# Point mutations in an antibody Fv directed at a Katanobacteria ester cyclase

The starting design was an antibody Fv, with heavy and light variable domains, modelled against a patch of helices and loops on an ester cyclase from Katanobacteria.

Target sequence: MEPEKLKGIIRSYIEAINKNDPRALDGFFAPNLRTHTLPTGYPRGTEGLKTLISTYQKAFTNFKLKVDDIITEGDTVVVLWSATGKHTDDFMGARATGSALSIAGCSVYKISRDGKITDHWNFINQLDVLKQLGVDVEELQRMPAFA

Starting design: VH: EVQLQESGPSLVKPSQTLSLTCSVTGDSQTSDYLSWIRKFPGNKLEYMGYIDHNETTGYHPSLKSRISITRDTSKNQYYLQLNSVTTEDTATYYCASDSLYVWGAGTTVTVSS VL: DIVLTQSPATLSVTPGDSVSLSCRASQSGGFFAHWYQQKSHESPRLLIKYDKTLNSGIPSRFSGSGSGTDFTLSINSVETEDFGMYFCQQYFAGLYTFGGGTKLEIK

Residues were numbered sequentially along each chain, not by an antibody convention. All structures and outcomes came from computational prediction, and none was measured.

The light chain supplied most of the starting interface. In CDR-L1, light Phe31 lay against target Gly41, Tyr42 and Thr51, while light Phe32 followed a target helix across Thr51, Ser54, Thr55 and Lys58. In CDR-L2, light Tyr50 covered target Pro22, Lys50, Thr51 and Ser54, light Thr53 met target Pro22, and light Leu54 made a backbone hydrogen bond to target Arg23. Light Tyr91 rested on target Pro43, and heavy His53 on target Asn32.

Salt bridges joined heavy Asp52 to target Arg44, light Asp51 to target Lys58, and light Lys49 to target Glu47. That glutamate also formed hydrogen bonds with heavy Ser99 and light Tyr96. Each subsequent design was made from, and compared with, the best one so far, termed the incumbent.

## 1. Light Y96W

Light Y96W, in CDR-L3, raised computed binding sharply, and this design became the incumbent. The tyrosine had hydrogen-bonded to target Glu47, whereas the tryptophan lay against that residue without the bond. Elsewhere, light Ser67 gained contact with target Asp90. The broader indole ring may have filled the space beside the glutamate better, and a carboxylate with other polar partners could plausibly spare the tyrosine hydroxyl.

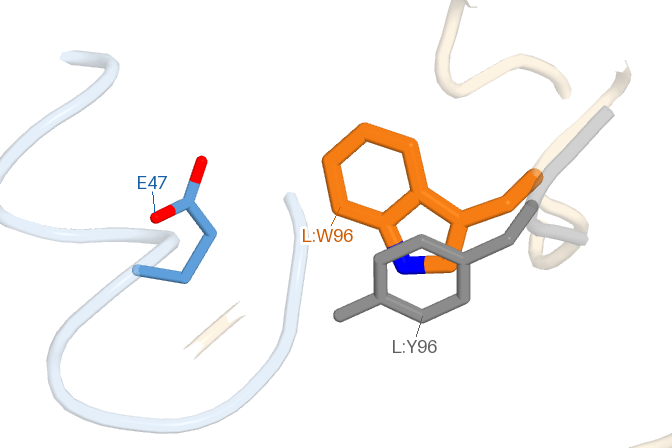
Light Y96W is shown beside target Glu47, with the old side chain in gray, the new one in orange and the target in blue. These views use one predicted model apiece and draw its polar contacts as dashes; the text goes by what most predictions agree on, which may be fewer bonds.

## 2. Light K49F

The framework mutation light K49F underperformed the incumbent in silico and was dropped. The salt bridge to target Glu47 gave way to ring contacts with target Pro22 and Arg23. Among the surrounding changes, heavy Tyr101 left target Arg23 and hydrogen-bonded to target Glu47, while heavy Tyr50 lost contact with target Arg44. Neither the new packing nor a neutral hydrogen bond appeared to replace a positive charge beside the glutamate.

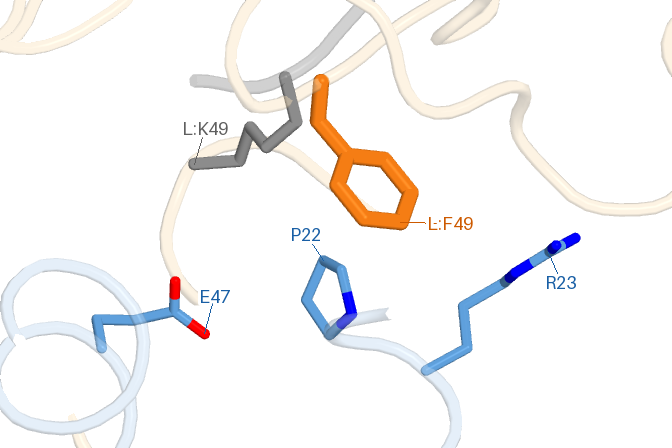
Light K49F is shown with target Pro22, Arg23 and Glu47.

## 3. Light T53F

Computed binding went up with light T53F, in CDR-L2, which was carried forward alongside light Y96W. Threonine had reached only target Pro22, but phenylalanine extended over target Asn20 and Asp21 as well. Aromatic faces often stack well against proline rings, and this wider coverage probably outweighed the packing lost between heavy His53 and target Pro31, heavy Tyr101 and target Arg23, and light Asp51 and target Lys58.

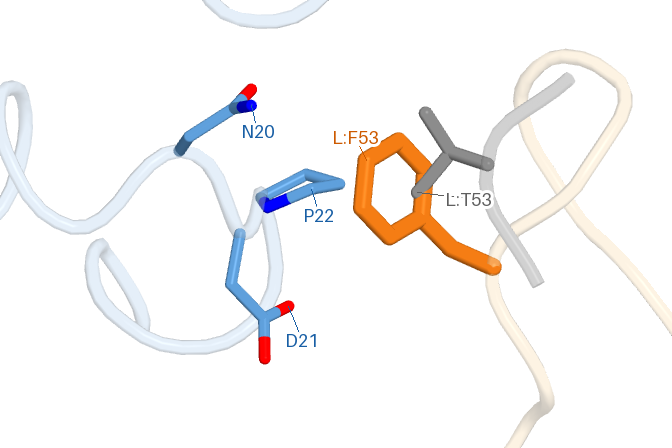
Light T53F is shown with target Asn20, Asp21 and Pro22.

## 4. Heavy S31N

Heavy S31N, in CDR-H1, left computed binding about the same, so the incumbent stood. Serine had grazed target Pro31, and asparagine only brushed that residue and target Thr46. Heavy Tyr33 also lost its contact with target Arg44. Exchanging small polar side chains at the rim seemed to matter little when neither formed a firm interaction.

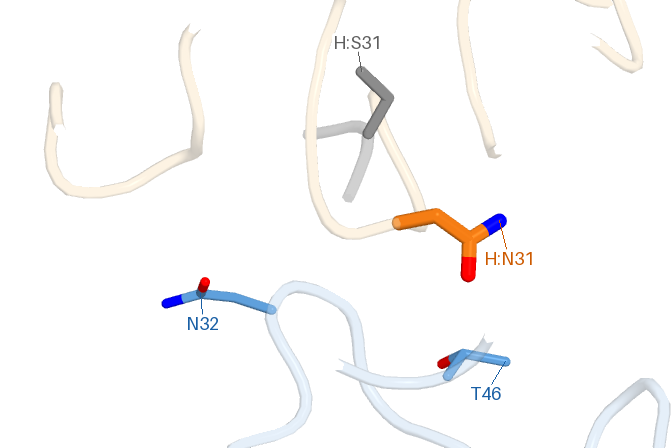
Heavy S31N is shown with target Asn32 and Thr46.

## 5. Light G94F

With light G94F, in CDR-L3, computed binding went down, and the glycine was retained. It had made no consistent contact with the target, whereas phenylalanine reached target Gly41. Heavy Tyr33 again left target Arg44, although that loss had been tolerated in design 4. The contacts therefore did not explain the decline. One possibility was that the loop needed the flexibility or small size of glycine.

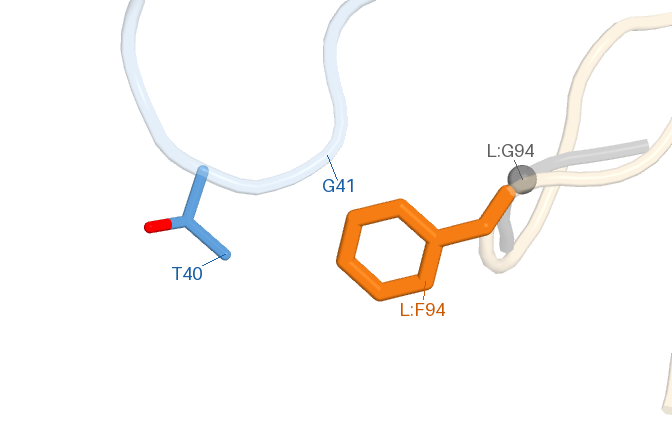
Light G94F is shown with target Thr40 and Gly41.

## 6. Light Y91L

The design bearing light Y91L, in CDR-L3, underperformed the incumbent by a wide margin in silico and was discarded. Leucine still touched target Tyr42 and Pro43, as tyrosine had, but the surrounding contacts changed. Light Trp96 shifted from target Glu47 to Pro43, light Phe31 lost target Gly41, and the backbone hydrogen bond between light Gly66 and target Lys58 disappeared. Light Tyr50 gained contact with target Thr51. The pattern suggested that the flat tyrosine ring helped position neighboring aromatics in a way that the shorter, branched leucine could not.

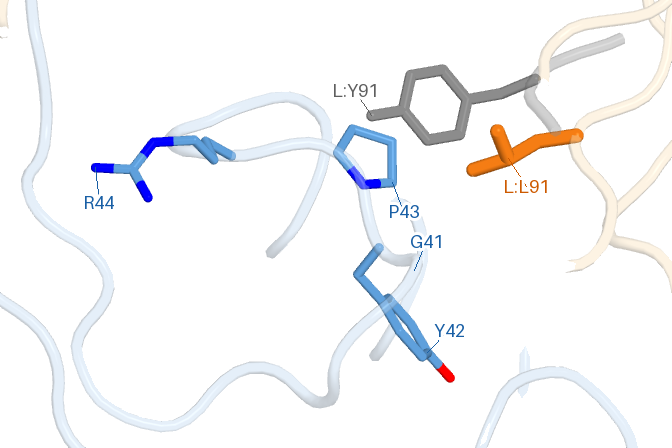
Light Y91L is shown with target Gly41, Tyr42, Pro43 and Arg44.

## 7. Heavy S99N

Heavy S99N, in CDR-H3, performed on a par with the incumbent in silico and was not adopted. In the incumbent, the serine only skimmed target Glu47. The longer asparagine made fuller contact but added no hydrogen bond, and the rest of the interface was unchanged. Extra contact with an already well-engaged glutamate apparently offered little.

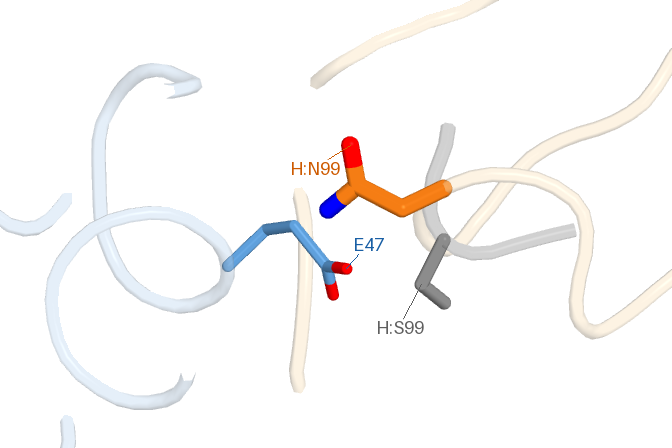
Heavy S99N is shown with target Glu47.

## 8. Light F31V

Computed binding fell steeply with light F31V, in CDR-L1, and the incumbent was kept. Valine preserved the contacts with target Tyr42 and Thr51 but did not reach target Gly41. Although light Tyr50 gained target Thr51, heavy Tyr33, heavy His53 and light Phe53 lost target Arg44, Asn32 and Asn20, respectively. The phenyl ring had spanned a target loop and the adjoining helix, and valine, though also hydrophobic, was probably too small to fill that space.

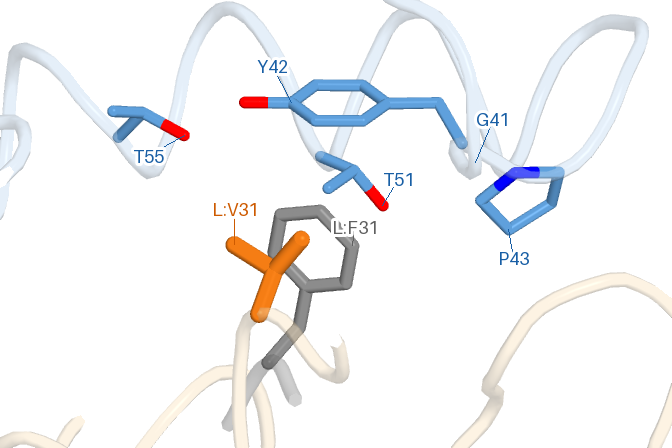
Light F31V is shown with target Gly41, Tyr42, Pro43, Thr51 and Thr55.

## 9. Light L54W

Light L54W, in CDR-L2, lowered computed binding and was set aside. Leucine made only glancing contact with target Arg23 in the incumbent, whereas the tryptophan residue formed a backbone hydrogen bond to it. Heavy Gln29 gained target Pro31, and light Phe53 traded target Asn20 for Arg23. The bulky indole may have displaced its phenylalanine neighbor from a better position, at a cost that the added contacts did not repay.

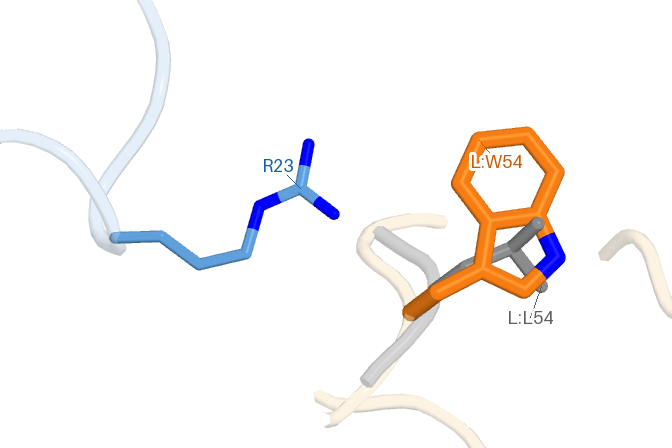
Light L54W is shown with target Arg23.

## 10. Heavy Y50F

No appreciable change in computed binding followed heavy Y50F, in CDR-H2, and the tyrosine stayed. Removing the hydroxyl abolished a hydrogen bond to target Arg44 and left the ring without a persistent target contact. The bond thus seemed to contribute little, perhaps because water could satisfy the arginine equally well.

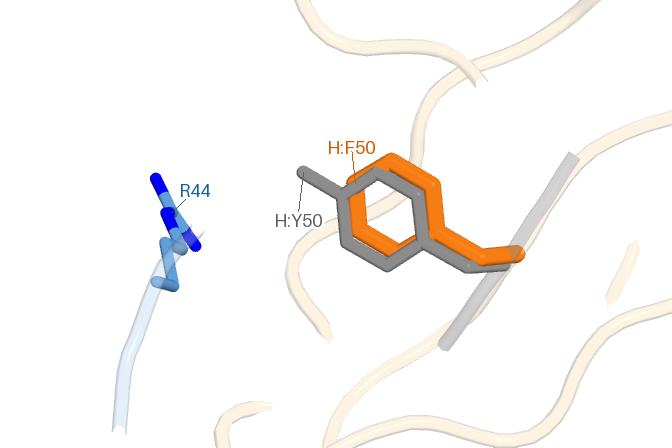
Heavy Y50F is shown with target Arg44.

## 11. Light F53I

Light F53I, in CDR-L2, underperformed in silico, leaving the incumbent in place. Isoleucine held on to target Pro22 but gave up target Asn20 and Asp21. The contacts with target Pro31, Arg23 and Lys58 lost in design 3 returned, while heavy Tyr33 left target Arg44. The interface largely resembled the earlier threonine version, implying that hydrophobicity alone could not substitute for the reach and flat face of the ring.

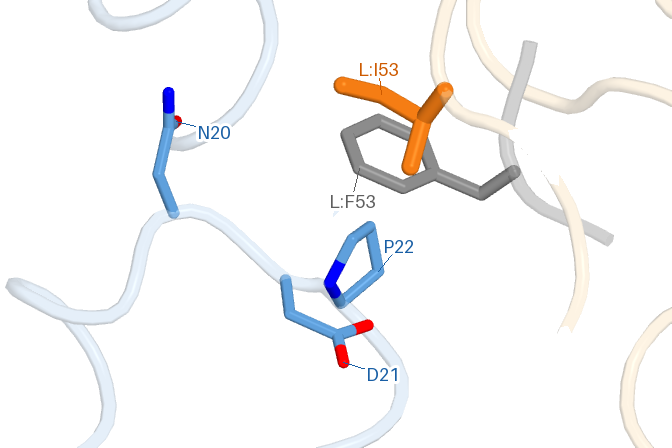
Light F53I is shown with target Asn20, Asp21 and Pro22.

## 12. Light F31W

Enlarging a CDR-L1 ring through light F31W brought computed binding down, and the mutation was not kept. Tryptophan retained target Tyr42 and Thr51 and made a backbone hydrogen bond to target Lys58, but lost target Gly41. Light Gly66 lost its own bond to that lysine, and light Tyr50 exchanged packing against target Glu47 for Thr51. Together with the valine result, this suggested a site sized for phenylalanine, where a larger aromatic was less damaging than a small aliphatic side chain.

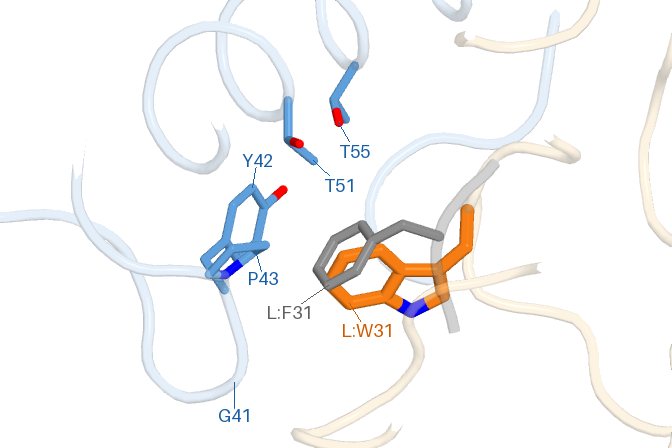
Light F31W is shown with target Gly41, Tyr42, Pro43, Thr51 and Thr55.

## 13. Heavy S28K

Computed binding held roughly level with heavy S28K, in CDR-H1, and the incumbent remained. Serine had no stable contact with the target, and lysine only just reached target Pro31. The new charge found no acidic partner on the target and probably remained mostly in solvent.

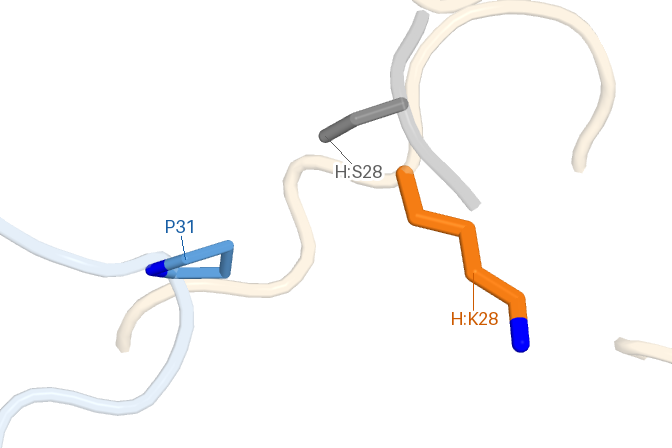
Heavy S28K is shown with target Pro31.

## 14. Light F53S

Light F53S, in CDR-L2, reduced computed binding and was rejected. Serine touched target Pro22 but not Asn20 or Asp21, and the contacts elsewhere with target Pro31, Arg23 and Lys58 reappeared. Threonine, isoleucine and serine differed in polarity yet shared this pattern, and all trailed phenylalanine, which pointed to size and shape as the likely cause.

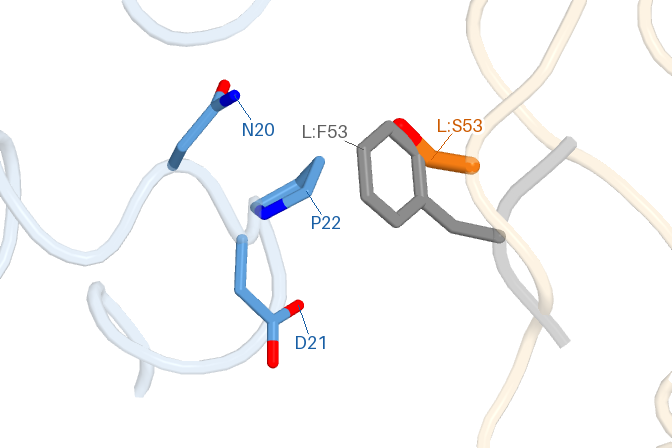
Light F53S is shown with target Asn20, Asp21 and Pro22.

## Final design and target preferences

The best design was design 3, carrying light Y96W/T53F. It far outperformed the starting design in silico, and its interface was predicted with confidence.

Final design: VH: EVQLQESGPSLVKPSQTLSLTCSVTGDSQTSDYLSWIRKFPGNKLEYMGYIDHNETTGYHPSLKSRISITRDTSKNQYYLQLNSVTTEDTATYYCASDSLYVWGAGTTVTVSS VL: DIVLTQSPATLSVTPGDSVSLSCRASQSGGFFAHWYQQKSHESPRLLIKYDKFLNSGIPSRFSGSGSGTDFTLSINSVETEDFGMYFCQQYFAGLWTFGGGTKLEIK

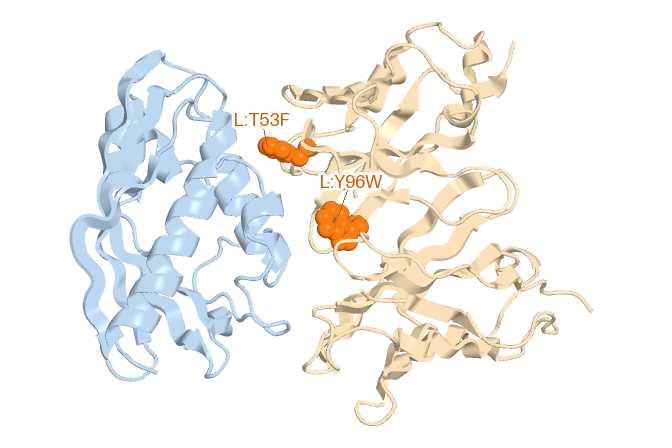
The final complex is shown with the target in pale blue, the binder in pale orange and the light Y96W/T53F side chains as orange spheres.

The predictions favored an interface carried by light-chain aromatics of particular sizes. These were light Trp96 against target Glu47, light Phe53 across target Asn20 to Pro22, light Phe31 between target Gly41, Tyr42 and Thr51, and light Tyr91 on target Tyr42 and Pro43. They also favored keeping the positive charge of light Lys49 opposite target Glu47. Light Phe32, Tyr50 and Asp51 engaged the target helix running from Glu47 to Lys58, but were never mutated, so their importance remained untested.

The mutations tried at heavy positions 28, 31, 50 and 99 made little computed difference. The predictions most strongly disfavored replacing the rings at light 31 and 91 with smaller aliphatic side chains. They also argued against removing the ring at light 53, trading the charge at light 49 for a ring, and adding bulk at light 31, 54 or 94, even where the larger residue made a new contact.